Designing a minibinder for a Rieske domain protein

Our starting design was a helical minibinder of 86 residues, modelled with its third and fourth helices lying against a Rieske domain-containing protein from Ktedonobacterales.

The target: MQYHVCHESDIPRGERRSYTVKNIPITLIHSEHGEFYAIYSICPHQRGPLGEGTLTGLTEANQPGDEFGYSRAGEIIRCPWHSFAFDVTTGSCLTAPDKYRVRTYQVKVDKQEVFLEI

The starting binder: QSFAENLREMIKLVEESKKNAPDKKEYDRLLRQLKQILKDPDDTSPEQQDKFQDAMDKVAMIFEDDEEMNKLVRQLRSLQYEMIGQ

Predicted starting complex, target first:
């Protein structure tokens, strides 16, 4: 089922906004690269408000070559309570992927309108 | 009430609603999913988390206007998260 949520301009790049869609608390994320993602808004660690989290990318040593790189801007969300970080594209927790995962939802954009598939 | 007890209650409510449903196929699929989760209610693996969340989304959509069921969905999601966080 496809559900209309908002216009893409309601969420500028690098921002996120929380919605209730069919009684499900969902957070829409507009990445720095112009893609939309959607996650369940509640952190699996002690039910913190993941949807109010800080959006970041990844800072790591470069791939082979040892230079620092920054990638995936706006694709990582950090819960504000205990700073567990989640990959919004997969729902996996970066530091505890075998324990914590958050539900993700497929997002479609059609003529600048944002839809969720549930 | 435990996770398993709440899940059994949800299954009972879905079975009761199925009796009067004009199309039973969607209910049968949901019941199979819920019963599969009940076979190992203590499993907190990410794969089980995915299965559980998919089933809860289906219940929320099918029973959108059912306050009792929506409360049960919220309770089950909360209990599953508590089990993961232990």
């Amino acid at each position: 089922m496809q559900y209309h949520v908002c216009h893409e301009s309601d969420i500028p790049r690098g921002e996120r906004r929380s919605y209730t869609v069919k009684n499900i608390p969902i957070t829409l994320i507009h990445s720095e690269h112009g893609e939309f993602y959607a996650i369940y808004s509640i952190c699996p660690h002690q039910r913190g408000p993941l949807g109010e989290g800080t959006l970041t990318g990844l800072t790591e040593a470069n791939q082979p070559g040892d230079e620092f790189g920054y990638s995936r801007a706006g694709e990582i969300i950090r819960c504000p309570w205990h700073s567990f970080a989640f990959d919004v594209t997969t729902g996996s927790c970066l530091t505890a992927p075998d324990k914590y995962r958050v539900r993700t939802y497929q997002v479609k954009v059609d003529k600048q309108e944002v839809f969720l598939e549930i | 009430q435990s996770f398993a007890e709440n899940l059994r209650e949800m299954i009972k409510l879905v079975e009761e609603s199925k009796k009067n449903a004009p199309d039973k196929k969607e209910y049968d699929r949901l019941l199979r999913q819920l019963k599969q989760i009940l076979k190992d209610p203590d499993d907190t693996s990410p794969e089980q988390q995915d299965k559980f969340q998919d089933a809860m989304d289906k219940v929320a959509m099918i029973f959108e206007d059912d306050e009792e069921m929506n409360k049960l969905v919220r309770q089950l999601r909360s209990l599953q998260y508590e089990m993961i966080g232990q």

Every structure and outcome here was computed, and none was measured.

On the binder's helix 3, Asp50 paired with the target's Arg101, and Asp54 and Asp57 with its Arg103, while the binder's Met61 lay against target Tyr3 and Ile118. In the following loop, binder Glu64 met target Lys22. Helix 4 set its Arg77 and Tyr81 against the target's stretch from Tyr40 to Arg47.

Each round made one or more swaps in the best binder so far, which I'll call the template. Swaps were carried forward only when they improved on it.

Round 1. With aspartate 57 changed to glutamate, the binder was predicted to bind far worse. In helix 3, the aspartate had formed a salt bridge with target Arg103 and a hydrogen bond with target Tyr105. The variant could not be placed reliably. Since glutamate keeps the charge and adds a methylene, I infer that the exact reach mattered.

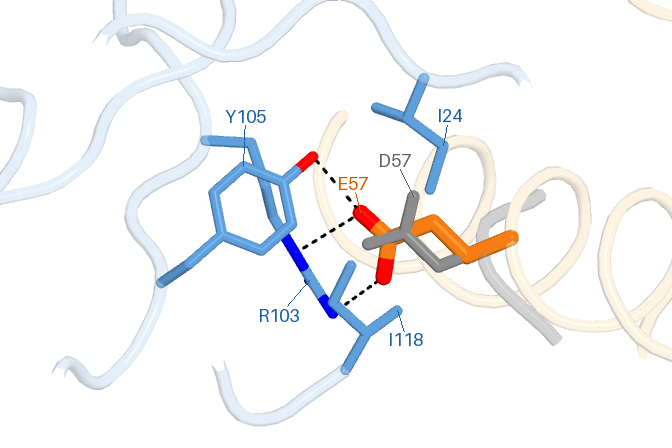
Aspartate 57 to glutamate, with the old side chain gray, the new one orange, and target Ile24, Arg103, Tyr105 and Ile118 blue. These views use one predicted model apiece and draw its polar contacts as dashes; some don't hold up in repeat predictions, and the text doesn't count them.

Round 2. Here's my read on aspartate 54 to glutamate: probably no real difference in predicted affinity. This helix 3 position lost its salt bridge to target Arg103 and only grazed that residue. Perhaps binder Asp57 was partner enough for the arginine. The template stayed as it was.

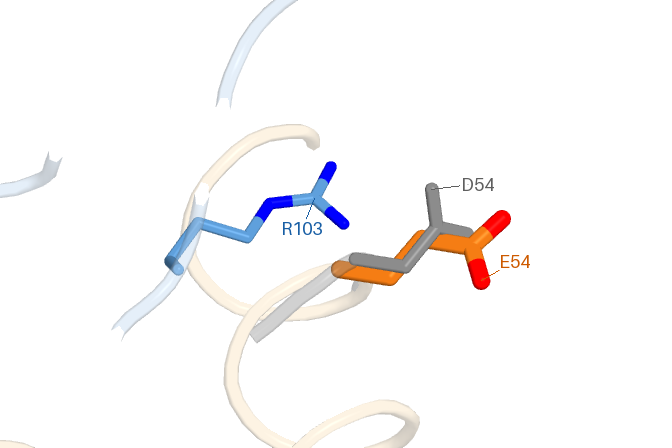
Aspartate 54 to glutamate, beside target Arg103.

Round 3. Next came tyrosine 81 to isoleucine, and predicted affinity improved. From helix 4, the tyrosine had covered target Tyr40, Ile42, Cys43, Pro44 and Arg47, hydrogen bonding to the Ile42 backbone. Isoleucine gave up that bond and settled against target Pro44, Gln46 and Arg47. A compact hydrophobic group may have fitted this loop more comfortably. Ile81 joined the template.

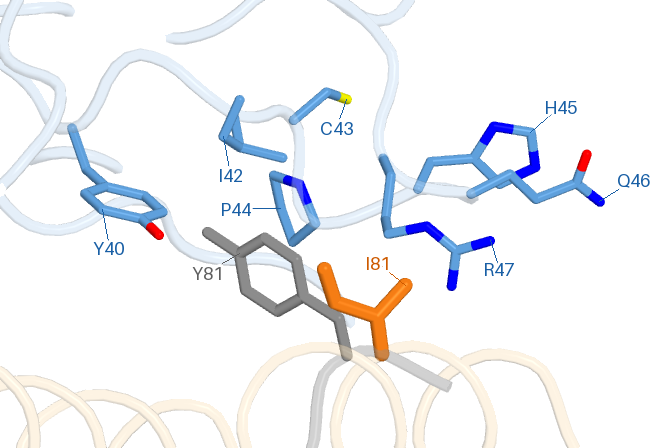
Tyrosine 81 to isoleucine, with target Tyr40 and the stretch from Ile42 to Arg47.

Round 4. For aspartate 50 to leucine, aspartate 54 to glutamine and glutamate 64 to alanine together, the computed call was far worse. These acids in helix 3 and the next loop had paired with target Arg101, Arg103 and Lys22, respectively. Without them, no dependable binding arrangement emerged. Lost charge pairing seems likely, though no single swap can be blamed.

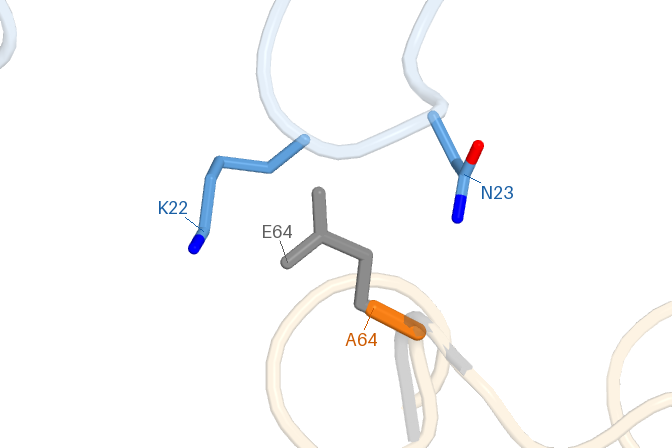
Glutamate 64 to alanine near target Lys22 and Asn23, with the variant laid onto the earlier design's pose.

Round 5. With methionine 61 changed to glutamine, modelled binding was weaker. The methionine, in helix 3, had nestled among target Tyr3, Lys22, Ile24 and Ile118. Glutamine only brushed target Met1, Tyr3 and Ile118, and its polar amide was probably a poor match for this largely greasy patch.

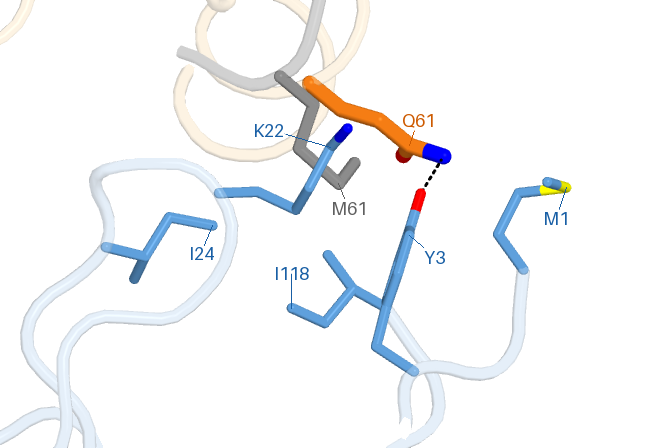
Methionine 61 to glutamine, among target Met1, Tyr3, Lys22, Ile24 and Ile118.

Round 6. My read on proline 46 to glycine was a probable loss in predicted affinity. The helix 3 proline had rested against target Asp98 and Arg101. Glycine hardly reached Arg101, and binder Asp50 also lost its packing against that arginine. The rigid ring may have both supplied surface and steadied this part of the helix.

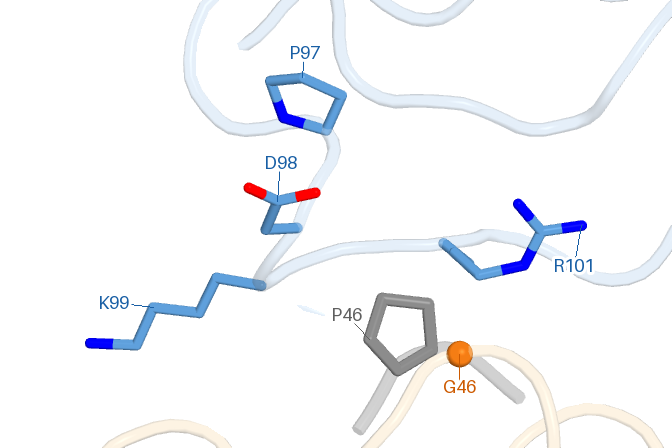
Proline 46 to glycine, near target Pro97, Asp98, Lys99 and Arg101.

Round 7. Then came arginine 77 to phenylalanine, and predicted affinity worsened sharply. On helix 4, the new ring touched target Tyr40 and Arg47 but could not replace the arginine's hydrogen bond to Tyr40. Elsewhere, despite some new contacts, hydrogen bonds vanished between binder Glu64 and target Asn23, and between binder Ser78 and target Arg47. That suggests the binder had shifted in its seat.

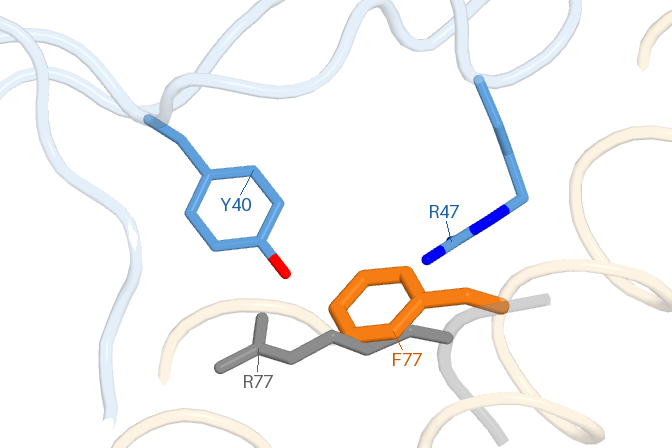
Arginine 77 to phenylalanine, beside target Tyr40 and Arg47.

Round 8. On aspartate 50 to isoleucine, methionine 61 to tyrosine and isoleucine 81 to tryptophan, the prediction came out far worse. Binder Ile50 still touched target Arg101 but made no salt bridge. The new tyrosine lost contact with target Tyr3, Ile24 and Ile118, and the tryptophan traded target Pro44 and Gln46 for Tyr40 and Ile42. Lost charge and added bulk could both have contributed.

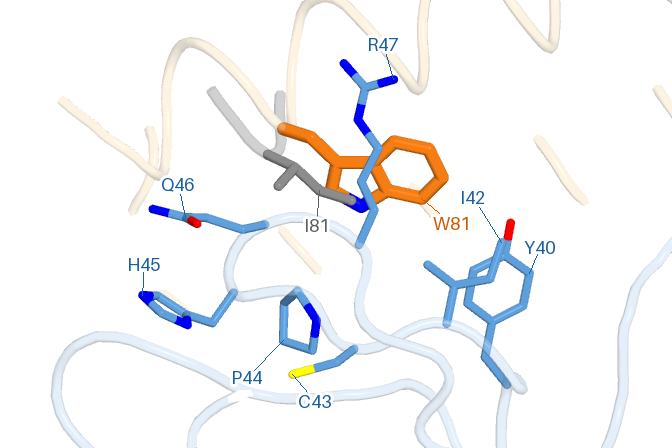
Isoleucine 81 to tryptophan, with target Tyr40 and Ile42 through Arg47.

Round 9. With glutamate 64 to aspartate, serine 78 to aspartate and isoleucine 81 to tyrosine in place, expected binding was about the same. Binder Asp64 kept the links to target Lys22 and Asn23. On helix 4, Asp78 touched target Arg47 without the serine's hydrogen bond, while the restored tyrosine regained its original contacts. Gains and losses may have cancelled, and none of these swaps was kept.

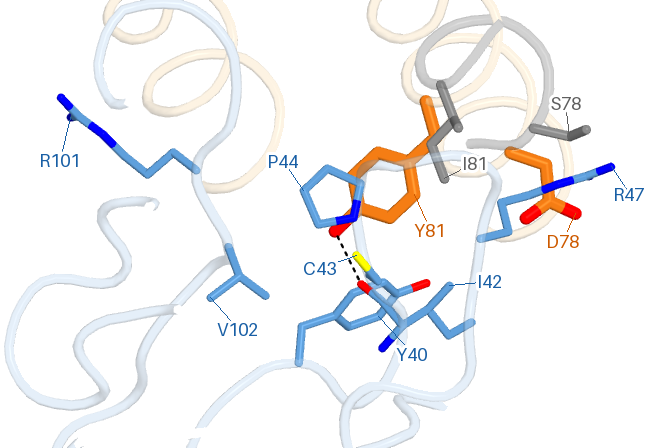
Isoleucine 81 to tyrosine and serine 78 to aspartate, near target Tyr40, Ile42, Pro44 and Arg47.

Round 10. I read aspartate 57 to threonine as a large loss in computed affinity. The binder's position on the target became uncertain. Threonine is close to aspartate in size, but it is neutral and branched, so it probably could not reproduce the links to target Arg103 and Tyr105.

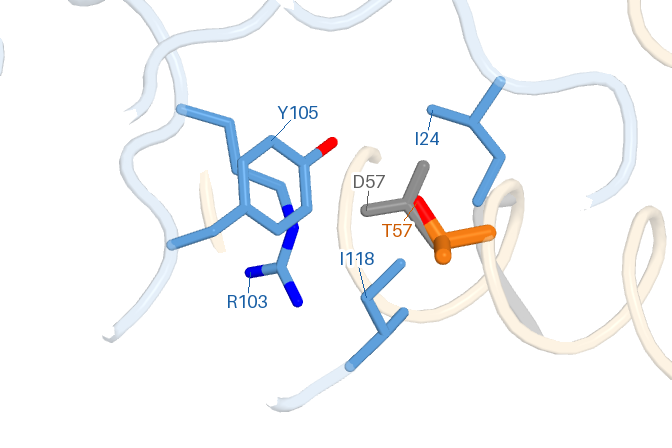
Aspartate 57 to threonine, overlaid on the earlier design's pose, with target Ile24, Arg103, Tyr105 and Ile118.

Round 11. The swap was proline 46 to glutamine, and modelled affinity fell. Glutamine added hydrogen bonds to the target's Asp98 backbone and to its Arg101. However, binder Gln49 lost its bond to the Arg101 backbone, and binder Asp50 again lost its packing there. As with glycine, removing the proline seemed to unsettle its neighbours.

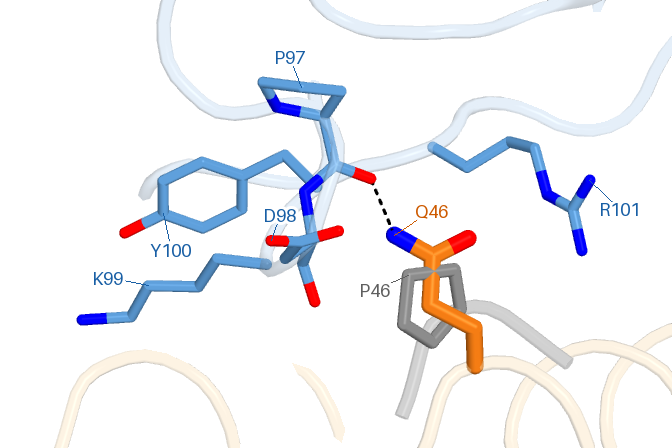
Proline 46 to glutamine, beside target Pro97 through Arg101.

Round 12. For methionine 61 to tyrosine alone, the computed call was worse. Tyrosine kept contact with target Lys22 but lost Tyr3, Ile24 and Ile118. Its rigid ring was probably too large to settle where the methionine had lain.

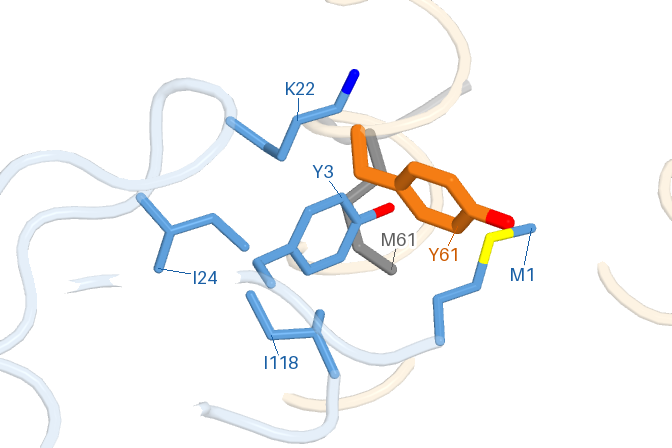
Methionine 61 to tyrosine, among target Met1, Tyr3, Lys22, Ile24 and Ile118.

Round 13. With glycine 85 changed to asparagine, the binder was predicted to bind better. At the end of helix 4, glycine had only skimmed target Lys99. Asparagine lay against target His45 and hydrogen bonded to its backbone and to target Tyr100. These links apparently outweighed the lost contact between binder Ile81 and target Gln46. Asn85 entered the template.

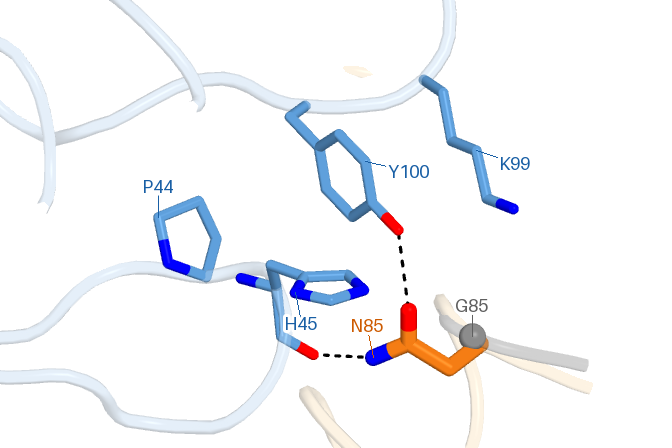
Glycine 85 to asparagine, with target Pro44, His45, Lys99 and Tyr100.

Round 14. Here's my read on aspartate 50 to histidine, glutamine 53 to tyrosine and serine 78 to glutamate: probably a steep drop in predicted affinity. The old residues had supplied, respectively, a salt bridge to target Arg101, packing against target Arg103 and a hydrogen bond to target Arg47. With no trustworthy model of this complex, I can't say which change did the damage.

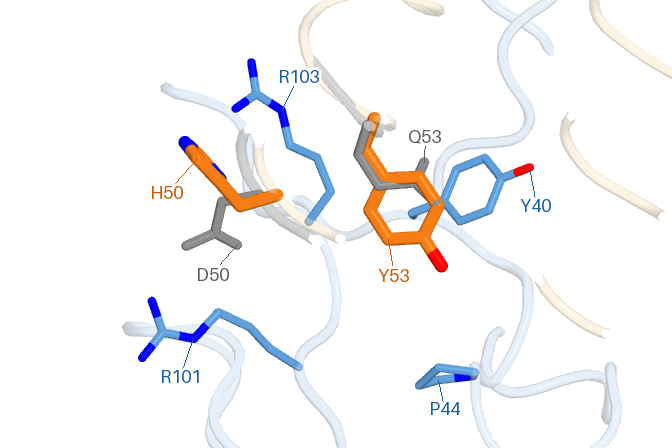
Glutamine 53 to tyrosine and aspartate 50 to histidine, near target Tyr40, Pro44, Arg101 and Arg103.

Round 15. Next was serine 78 to glycine, and predicted affinity was roughly maintained. The serine's hydrogen bond to target Arg47 gave way to one from the binder's backbone, which may explain why the hydroxyl was dispensable. The template kept its serine.

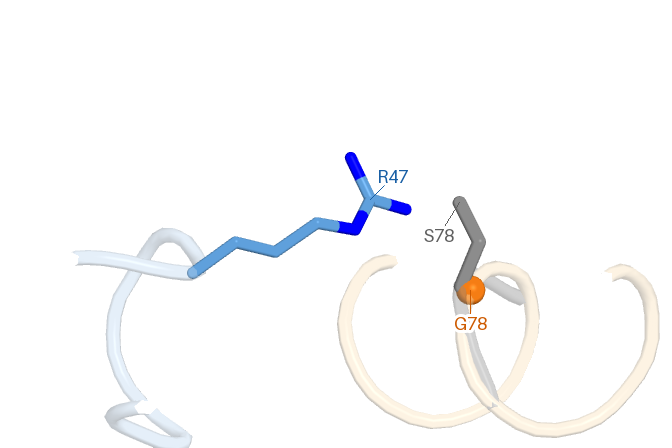
Serine 78 to glycine, beside target Arg47.

Round 16. On methionine 61 to valine, the prediction came out better. Valine touched target Tyr3, Lys22 and Ile118, just as methionine had in this template, and the distant binder Asn85 gained a hydrogen bond to the target's Pro44 backbone. A smaller nonpolar group may have let the binder seat more snugly. Val61 was carried forward.

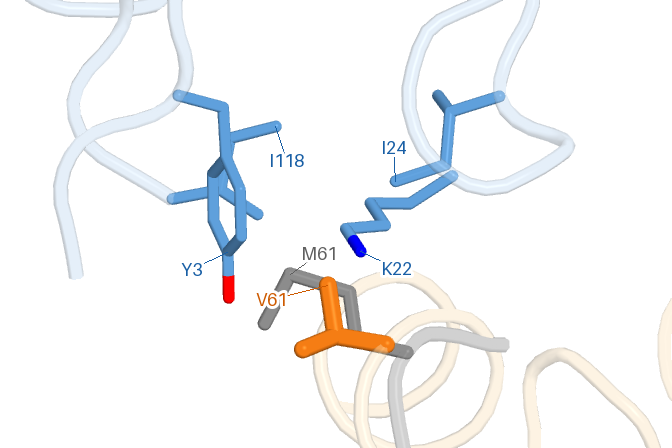
Methionine 61 to valine, among target Tyr3, Lys22, Ile24 and Ile118.

Round 17. With alanine 60 to serine, asparagine 70 to glutamine and glutamate 82 to aspartate in place, modelled binding was stronger. In helix 3, Ser60 kept the alanine's contact with target Ile24. In helix 4, glancing contacts firmed up: Gln70 leaned on target Asn23, and Asp82 formed a salt bridge with target Arg47. Binder Val61 meanwhile lost touch with target Ile118. The salt bridge is a tempting explanation, but none of the swaps was tested alone. All three joined the template.

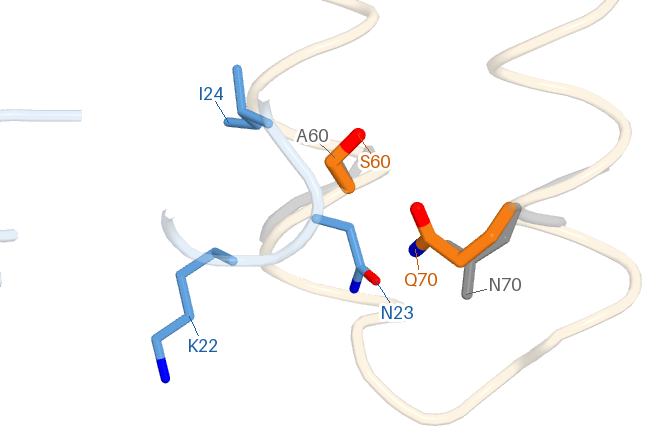
Alanine 60 to serine and asparagine 70 to glutamine, with target Lys22, Asn23 and Ile24.

Round 18. I read aspartate 57 to lysine as a large loss in predicted affinity. The variant found no convincing seat on the target. A long, positive side chain replaced the partner of target Arg103, presumably turning attraction into repulsion.

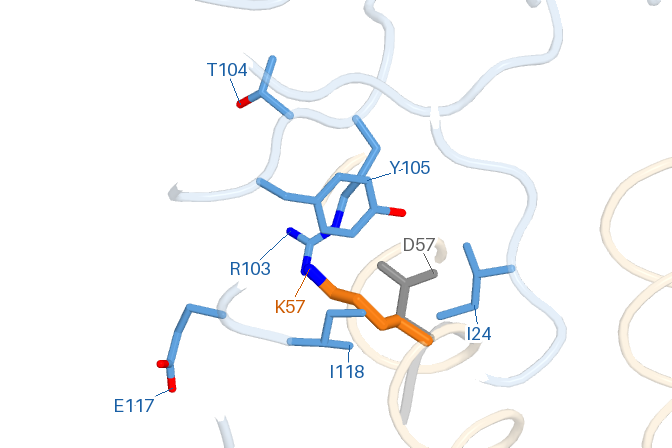
Aspartate 57 to lysine, superimposed on the earlier design's pose, near target Ile24, Arg103, Tyr105 and Ile118.

Round 19. The swap was glutamine 53 to lysine, and computed affinity worsened greatly. The helix 3 glutamine had lain against target Arg103, and the variant's placement was unreliable. My inference is that a positive charge was unwelcome so close to that arginine.

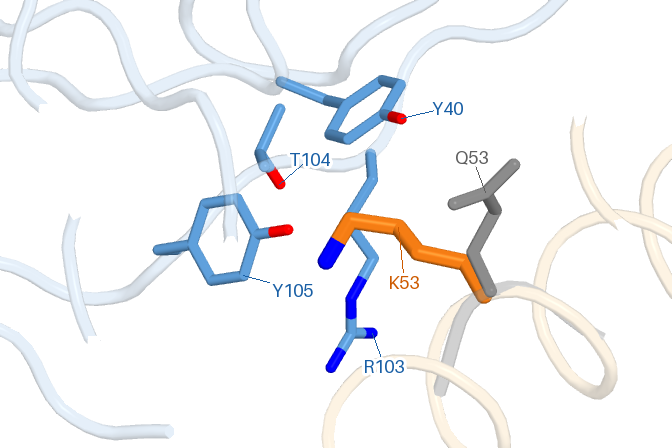
Glutamine 53 to lysine, laid onto the earlier design's pose, near target Tyr40, Arg103, Thr104 and Tyr105.

The best design overall was the template from round 17: QSFAENLREMIKLVEESKKNAPDKKEYDRLLRQLKQILKDPDDTSPEQQDKFQDAMDKVSVIFEDDEEMQKLVRQLRSLQIDMINQ

It differed from the start by Ser60, Val61, Gln70, Ile81, Asp82 and Asn85. It was predicted to bind far better than the starting design, and its interface was modelled with confidence.

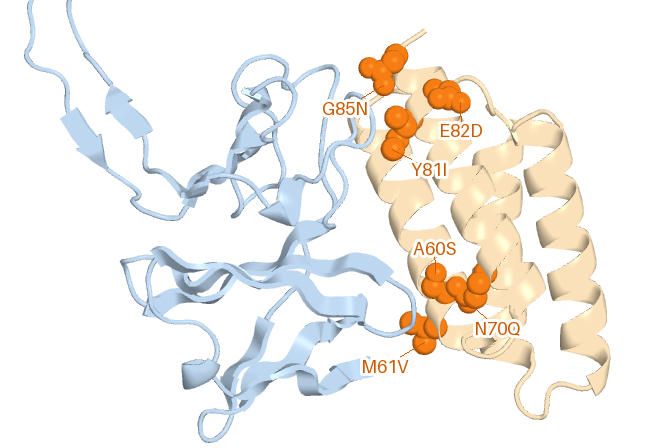
The whole final complex, with the target pale blue, the binder pale orange and the side chains that differ from the start as orange spheres.

So what did this target want from a binder? Along helix 3, the predictions favored acids facing the target's Arg101 and Arg103. Binder Asp57 was the clearest case, since longer, neutral and positive replacements all fared far worse. Binder Asp50 looked worth keeping, though it was only ever changed alongside other residues, and position 54 accepted either acid. Around these, the predictions favored proline at binder position 46, the neutral glutamine at 53, and a compact nonpolar side chain such as valine at 61. In the loop, either acid at 64 could pair with target Lys22.

Along helix 4, they favored arginine at 77 against target Tyr40, isoleucine at 81 against target Pro44 and Arg47, and asparagine at 85 to hydrogen bond with the target's loops. Binder position 78 managed without a side chain. Binder Ser60, Gln70 and Asp82 were supported only as a group.

Finally, the predictions argued against positive charge near target Arg103, against stripping several of the binder's acids at once, against polar or bulky groups at binder position 61, and against phenylalanine at 77. Extra hydrogen bonds did not guarantee a gain, so each swap is best judged by what happens across the whole interface.